Reading an antibody interface with a TUDOR domain, swap by swap

The target is Hypervirulence associated protein TUDOR domain-containing protein, or possibly one domain of it: MSAEFRKGDKVQWSSHGTTVTGTVEEKITGDTETAGRKVRASRDEPQYRVRSDKTGRDAVHKPDALKRAK

The starting binder is an antibody Fv: VH: EVQLLESGGGLVQPGGSLRLSCAASGFTLETYTMSWVRQAPGKGLEWVSSIVSFNGDTYYADSVKGRFTISRDNSKNTLYLQMNSLRAEDTAVYYCAREGRGSSGSRGAKDVWGQGTTVTVSS VL: QAVLTQPASLSASPGASASLTCTLRSGISVGEFDIYWYQQKPGSPPQYLLRYFSDSDKQQGSGVPSRFSGSKDASANAGILLISGLQSEDEADYYCMITYHYKRVFGGGTKLTVL

This is the structural model for those sequences.
């Protein structure tokens, strides 16, 4: 079941074996370049730009790679 | 065309209160993370507070937490800093700054600054 | 311990290069952070110069000459602002910044004198 996220949601993801906590900044529904890379996305297969709480760095993840955080 | 204009600085006694305003033009304030940054006379830059785009989460430097409150009025496109229990070390020029956003470019940078408003806390 | 440390002053000759350092404290790795640089001239607000994370992930501020560039020295745990071809108008205060645990942290600043 694919989770749906909104801008401002708190989330967690894995980066190099470490759990990172952050915030959803943008839902990406089309091909674009963000967070230092090219991103392929569509309305049917969206991705999310997320920002690390620790570093302020952006990353892009599919919904399945994100978990809600409190 | 994009501008930030601070106001509300002045002379205040220790223990007093003051509210700073930052009027934004040329962009919608709610869609950006906004910050207050201060600079004491002859000293460096010190981040004071930020309010996050859309969700409005707030963050404060340890030196002001519990005394200062950042807020915004989206209908007036204006950022505020309520400063209570003022101390001499709060004397500074206070800048309003916009944090860059987007897929590339200046994301996370304070890419637009106001000209500053001066707060002097003295008995 | 300060999160970011910058030397208080630096002097260099016109036409030369200046290398301004921004050292992160022990326990915080420079490789994890965007390093932001700001220039401030007397009587004026700071101006954004550039952001550096890596050679493939960096950004020059609008209107900032290409003679300003960023880098990192991993062995020194430092961000670096390089100003080549120094001009008299480069005389200013320079600040680095990172975002660390939601907080924006500035270095103490370096006064660059062009002699």
């Amino acid at each position: 079941m694919s989770a749906e996220f909104r801008k401002g949601d708190k989330v967690q993801w894995s980066s190099h074996g470490t759990t990172v906590t952050g915030t959803v900044e943008e839902k990406i529904t089309g091909d674009t370049e963000t967070a230092g890379r090219k991103v392929r996305a569509s309305r049917d297969e969206p991705q999310y730009r997320v920002r690390s709480d620790k570093t302020g760095r952006d990353a892009v993840h599919k919904p399945d790679a994100l978990k809600r955080a409190k | 065309e994009v501008q930030l204009l601070e106001s509300g600085g002045g002379l205040v006694q220790p223990g007093g209160s003051l509210r700073l305003s930052c009027a934004a033009s040329g962009f919608t304030l709610e869609t950006y993370t906004m910050s207050w940054v201060r600079q004491a006379p002859g000293k460096g830059l010190e981040w004071v507070s930020s309010i996050v785009s859309f969700n409005g989460d707030t963050y404060y430097a340890d030196s002001v937490k519990g005394r200062f409150t950042i807020s915004r009025d989206n209908s007036k496109n204006t950022l505020y800093l309520q400063m209570n229990s003022l101390r001499a070390e709060d004397t500074a020029v206070y800048y309003c700054a916009r944090e860059g956003r987007g897929s590339s470019g200046s994301r996370g940078a304070k890419d637009v600054w106001g000209q500053g408003t001066t707060v002097t806390v003295s008995s | 311990q300060a999160v970011l440390t910058q030397p208080a002053s630096l002097s260099a000759s016109p036409g030369a290069s200046a290398s301004l350092t921004c050292t992160l404290r022990s326990g915080i790795s420079v490789g994890e952070f965007d390093i932001y640089w700001y220039q401030q001239k007397p009587g004026s607000p700071p101006q954004y110069l550039l952001r550096y994370f890596s050679d493939s992930d960096k950004q020059q501020g609008s209107g900032v000459p290409s003679r300003f560039s960023g880098s990192k020295d991993a062995s020194a745990n430092a961000g670096i602002l390089l100003i080549s071809g120094l001009q008299s108008e480069d005389e200013a205060d320079y600040y680095c910044m990172i975002t660390y645990h939601y907080k924006r942290v500035f270095g103490g600043g370096t006064k660059l004198t062009v002699l």

The site is mostly strand surface, including target K10, T23, E25, R49, R51, R57 and D58, plus a loop carrying target D53, K54 and T55. At the start, light-chain E32, F33, T99, H101 and Y102 meet that loop, while light-chain D34, F53 and D57 surround target R57. Heavy-chain CDR-H2 lies against target K7, G8 and K10, and heavy-chain R107 pairs with target D58. Numbering is sequential along each chain. All structures and binding outcomes here are predictions from a modeled interface, with nothing measured.

The first variant is heavy-chain S53I + light-chain D34R, and computed binding goes down. Light-chain D34, in CDR-L1, forms a salt bridge with target R57, whereas heavy-chain S53, in CDR-H2, only grazes target E25. The variant has no reliable pose, so its contacts are unknown. Losing the acidic partner of target R57 is a plausible cause, though the swaps cannot be separated. The start remains the working design.

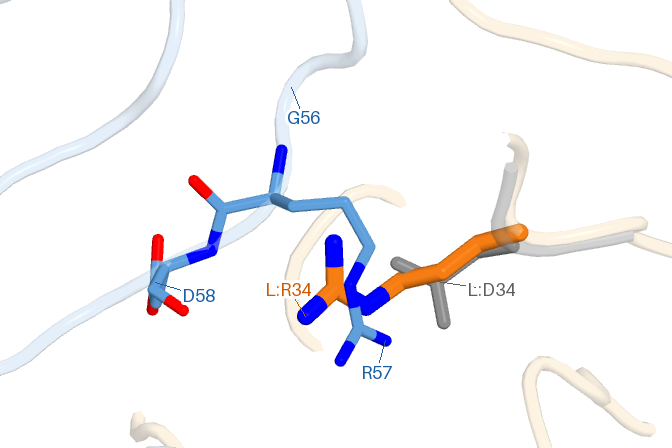
Light-chain D34R is overlaid on the starting pose near target G56, R57 and D58, with the old side chain gray, the new one orange and target residues blue. Dashes in these pictures mark polar contacts in a single prediction; a bond that most other predictions lack is treated as absent in the text.

With light-chain D57N + H101Y, computed binding goes up. In CDR-L2, the asparagine gives up a salt bridge to target R57 and keeps only a faint contact. In CDR-L3, the tyrosine retains the histidine's packing and backbone hydrogen bond with target K54 and adds a backbone bond to target D53. The larger ring may seat the loop better, although either swap could be responsible. Elsewhere, heavy-chain D57 loses its salt bridge with target K10, and heavy-chain R107 no longer sits near the like charge of target R57. Both swaps enter the working design.

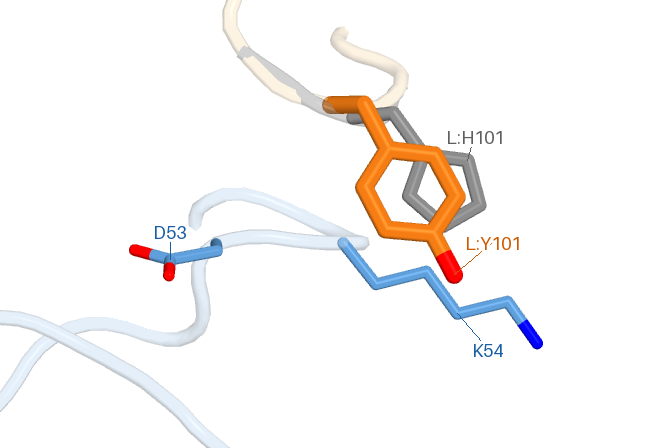
Light-chain H101Y is shown beside target D53 and K54.

Heavy-chain F54Q + light-chain D34Y sends computed binding sharply down. In the working design, the CDR-H2 phenylalanine rests against target K7 and the aspartate pairs with target R57. The variant cannot be placed with confidence, but glutamine lacks the ring and tyrosine lacks the charge, so both contacts may suffer.

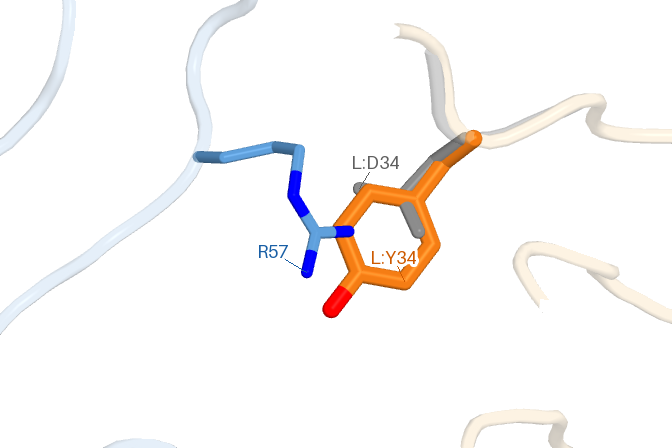
Light-chain D34Y is overlaid on the earlier pose beside target R57.

For light-chain D34N + F53M, computed binding also goes far down. Both original residues hold target R57, the aspartate by charge and the CDR-L2 phenylalanine by packing. Asparagine is nearly the same shape as aspartate but neutral, and methionine offers no flat face for an arginine to lie against. With no trustworthy pose, a loosened hold on target R57 is only an inference.

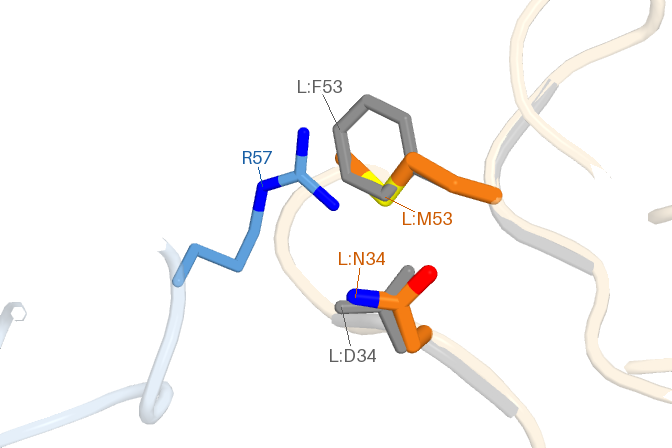
Light-chain D34N + F53M is drawn on the earlier pose around target R57.

Light-chain E32Q + D34W takes computed binding steeply down. These CDR-L1 acids form salt bridges with target K54 and R57, respectively. Both replacements are neutral, and tryptophan adds considerable bulk. The new arrangement is uncertain, but this basic patch probably favors negative charge opposite it.

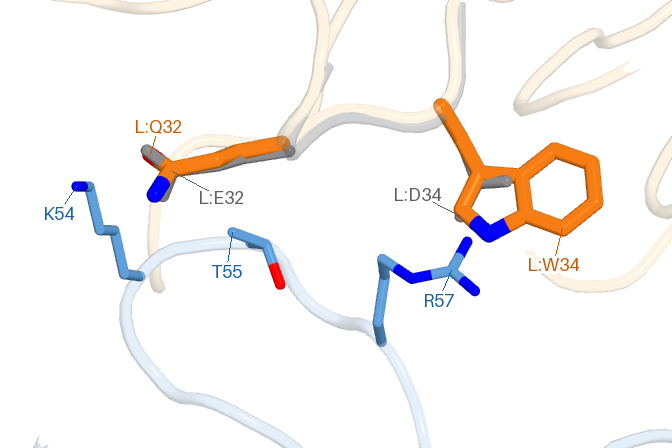
Light-chain E32Q + D34W is set onto the earlier pose with target K54, T55 and R57.

When the swaps are light-chain F53Y + Y100E, computed binding goes down by a wide margin. Beforehand, light-chain F53 lies against target R57 and light-chain Y100, in CDR-L3, against target K54. One might expect glutamate to suit a lysine, but it also removes an aromatic surface. No dependable pose shows whether that loss or the added hydroxyl at light-chain 53 matters more.

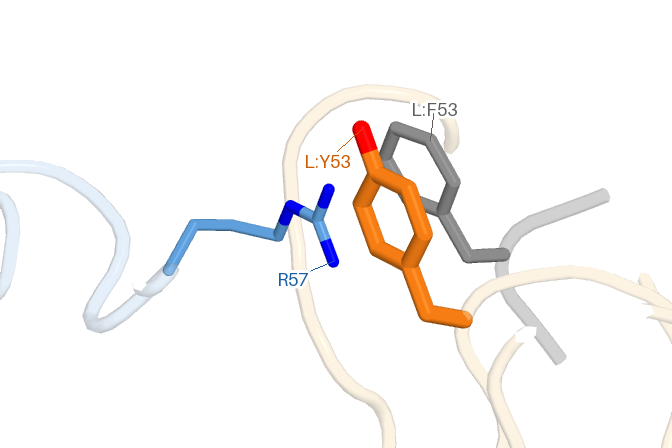
Light-chain F53Y is shown next to target R57.

Next is heavy-chain F54K + light-chain Y101E, for which computed binding goes down. The first swap puts a positive charge where a ring meets target K7. The second removes the ring lying on target K54, at a position whose backbone bonds to target D53 and K54. Lost packing is a reasonable guess for either, since the variant's own contacts are unresolved.

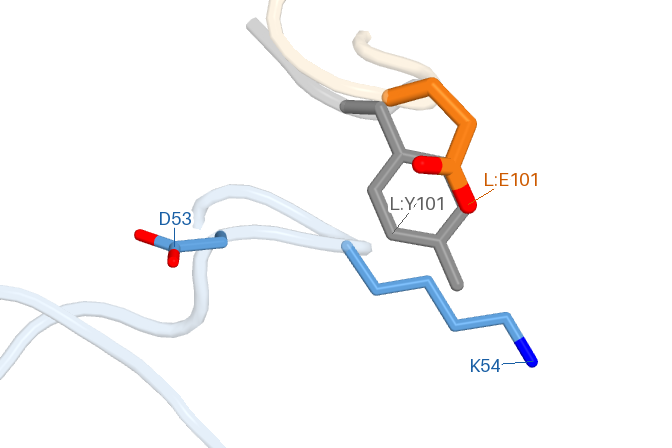
Light-chain Y101E is overlaid on the earlier pose near target D53 and K54.

With light-chain F33H + T99N, computed binding drops a long way. The CDR-L1 phenylalanine covers target K54 and T55, which the CDR-L3 threonine only brushes. Histidine is smaller and more polar, so it may cover the loop less well. The pose is uncertain, however, and the asparagine could contribute too.

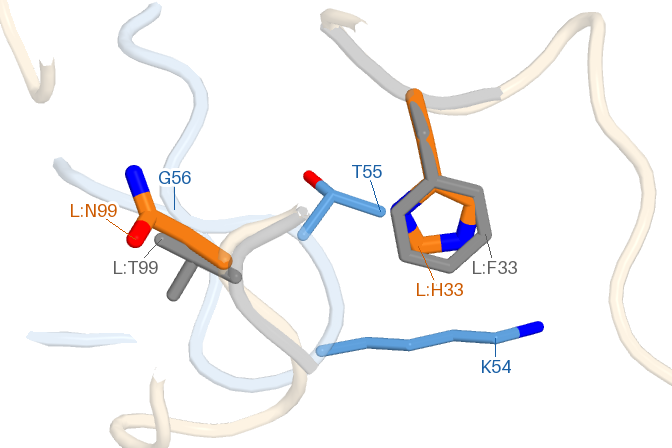
Light-chain F33H + T99N is placed on the earlier pose with target K54, T55 and G56.

Light-chain Y101R + Y102R drives computed binding far down. These neighboring tyrosines hold the target loop: light-chain Y101 through backbone bonds and packing, and light-chain Y102 by resting on target D53 and hydrogen bonding to target K10 and D53. Two arginines near target K10 and K54 may bring too much positive charge, but there is no reliable pose to confirm it.

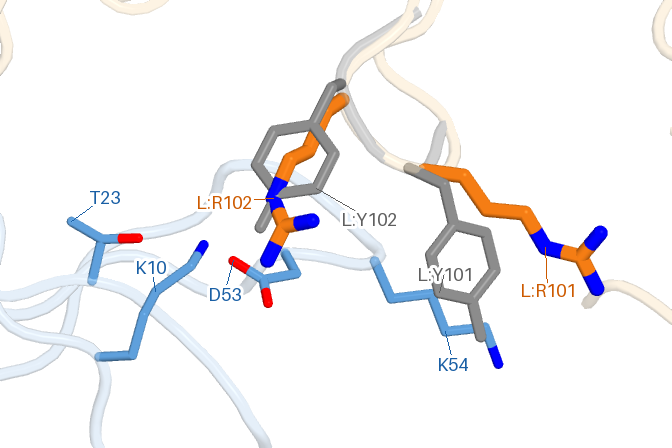
Light-chain Y101R + Y102R is drawn on the earlier pose among target K10, T23, D53 and K54.

For light-chain T99F + Y102R, computed binding goes up. The arginine keeps the packing on target D53, gains a salt bridge and a backbone bond to it, and hydrogen bonds to target T23. It also sits near the like charge of target K10, formerly a hydrogen bond partner. The phenylalanine touches target K54, T55 and now G56 only lightly, and light-chain Y100 loses its packing on target K54. Arginine is thus tolerated at light-chain 102, which points to light-chain Y101R, or the two arginines together, as the previous variant's problem. Both swaps are carried forward.

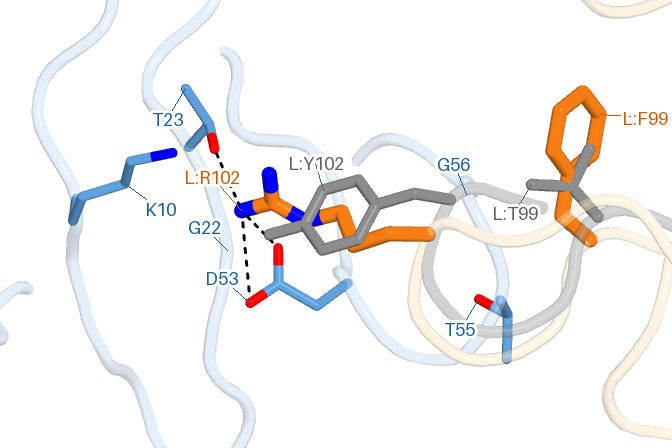
Light-chain T99F + Y102R is shown with target K10, T23, D53, T55 and G56.

Heavy-chain K110L + light-chain R102Y moves computed binding up again. The restored tyrosine gives up the salt bridge but hydrogen bonds to target T23 and D53 and lies against the latter, without placing a charge beside target K10. Heavy-chain 110, in CDR-H3, has no consistent target contact as either residue, so any effect is presumably indirect. Nearby, heavy-chain E99 gains a salt bridge with target R51. Heavy-chain R107 gains one with target E25, while approaching the like charge of target R49 and losing a bond to the target G56 backbone. A resettled CDR-H3 may therefore share the credit. This becomes the working design.

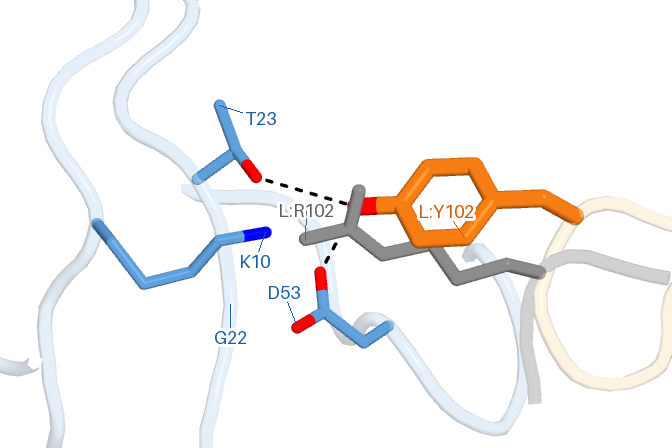
Light-chain R102Y is shown with target K10, G22, T23 and D53.

With heavy-chain R107K + light-chain D34A, computed binding goes down heavily. The CDR-H3 arginine bridges target E25 and D58 and lies against target R51 and D58. Lysine keeps the charge but not the broad, flat tip, while alanine cannot pair with target R57. The variant has no dependable pose, and since every earlier variant lacking light-chain D34 also falls, the lysine need not be to blame.

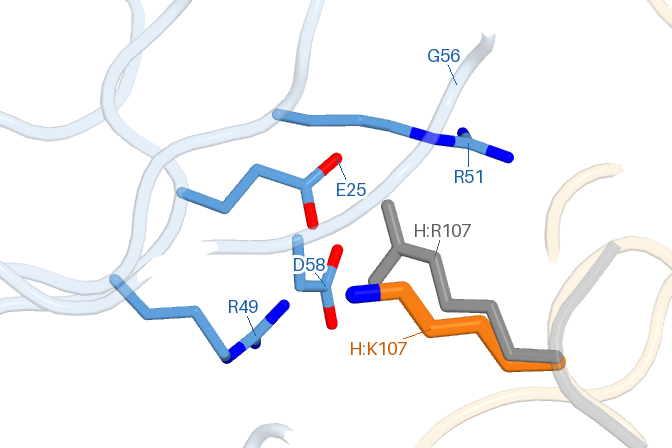
Heavy-chain R107K is overlaid on the earlier pose among target E25, R49, R51, G56 and D58.

Heavy-chain G102D + light-chain Y101D brings computed binding far down, and the pose shifts. The CDR-H3 glycine skims target T34, R49 and D58, but its replacement finds no steady partner. Aspartate at light-chain 101 loses the backbone bonds and packing, leaving a faint contact with target K54. The salt bridges from light-chain E32 to target K54 and heavy-chain R107 to target E25 also disappear. New CDR-H2 contacts with target G8, K10 and D53 apparently do not compensate.

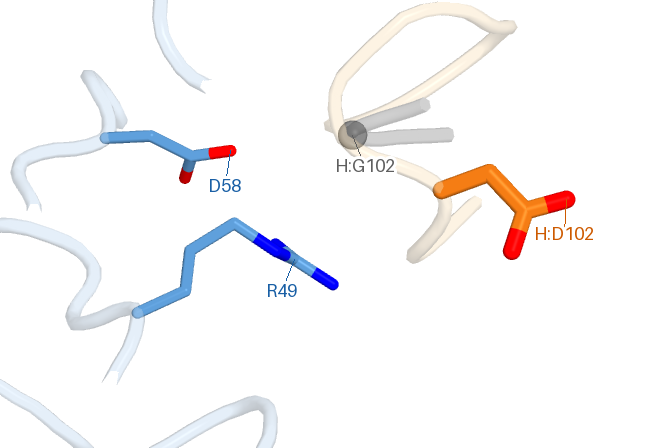
Heavy-chain G102D is shown near target R49 and D58.

For heavy-chain V52Y + R107H, computed binding goes up. In CDR-H2, tyrosine just reaches target R51, where valine has no steady contact. The histidine keeps the packing on target R51 and D58 and trades the arginine's salt bridges for hydrogen bonds to target E25, R51 and the G56 backbone. A mostly neutral ring plausibly suits this mixed-charge patch because it avoids repelling target R49 and R51, though neither swap is tested alone. Among other shifts, light-chain Y101 gains packing on target D53 and heavy-chain F54 leaves target K7. The working design takes both swaps.

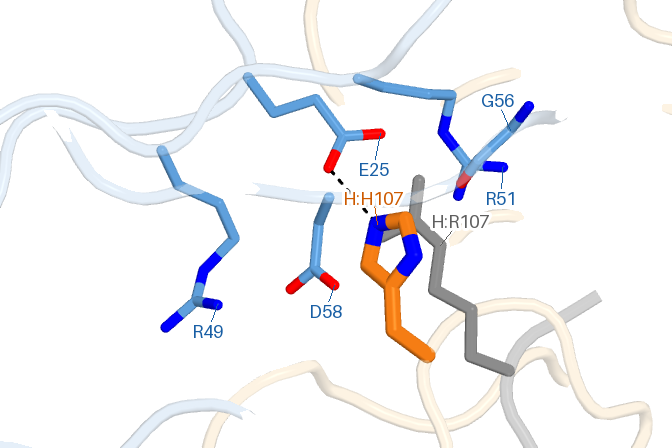
Heavy-chain R107H is shown among target E25, R49, R51, G56 and D58.

Heavy-chain Y52Q + light-chain N57L sends computed binding steeply down. Direct contacts are slight on both sides of the change: the glutamine grazes target E25 instead of R51, and the leucine still brushes target R57. However, heavy-chain F54 loses its packing on target G8, T23 and E25, and light-chain framework residue R51 comes near the like charge of target R57. The cost seems to arise through these neighbors.

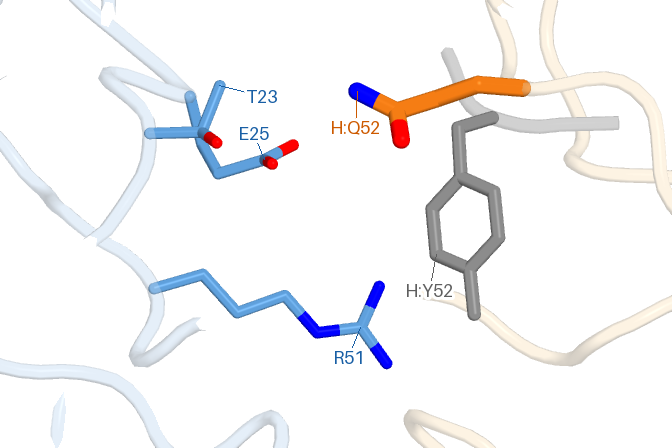
Heavy-chain Y52Q is shown with target T23, E25 and R51.

The best design overall carries heavy-chain V52Y + R107H + K110L and light-chain D57N + T99F + H101Y. Its computed binding is far above that of the start, and its interface is confidently modeled: VH: EVQLLESGGGLVQPGGSLRLSCAASGFTLETYTMSWVRQAPGKGLEWVSSIYSFNGDTYYADSVKGRFTISRDNSKNTLYLQMNSLRAEDTAVYYCAREGRGSSGSHGALDVWGQGTTVTVSS VL: QAVLTQPASLSASPGASASLTCTLRSGISVGEFDIYWYQQKPGSPPQYLLRYFSDSNKQQGSGVPSRFSGSKDASANAGILLISGLQSEDEADYYCMIFYYYKRVFGGGTKLTVL

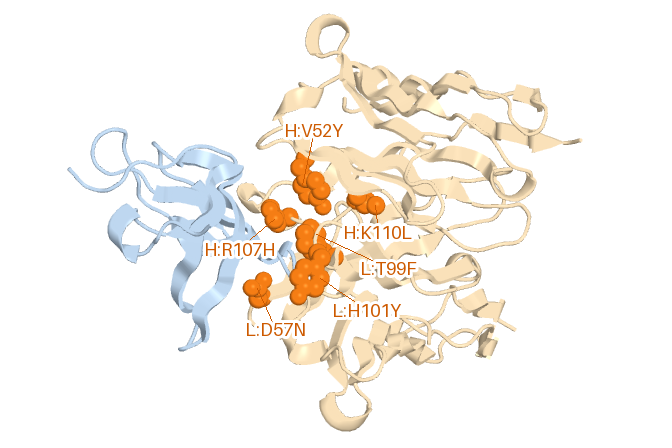
The whole final complex is shown with the target pale blue, the binder pale orange and the side chains that differ from the start as orange spheres.

The predictions favor acids backed by aromatic rings opposite the target's basic patch: light-chain D34 and F53 for target R57, and light-chain E32 and F33 for target K54. They also favor an aromatic CDR-L3 along target D53 to G56, with light-chain F99 packing, Y101 adding a backbone bond, and Y102 hydrogen bonding to target T23 and D53. On the heavy chain, the preferred arrangement has F54 against target G8, T23 and E25, E99 paired with target R51, and a hydrogen-bonding histidine at 107 amid the mixed charges.

The same predictions argue against removing light-chain D34, putting either charge at light-chain 101, or trading packed rings for charged side chains merely because an opposite charge is near. Lightly contacting positions such as heavy-chain 52 and light-chain 57 also deserve care, as they may position their neighbors. Because the swaps come in pairs, these preferences are firmest where several variants agree.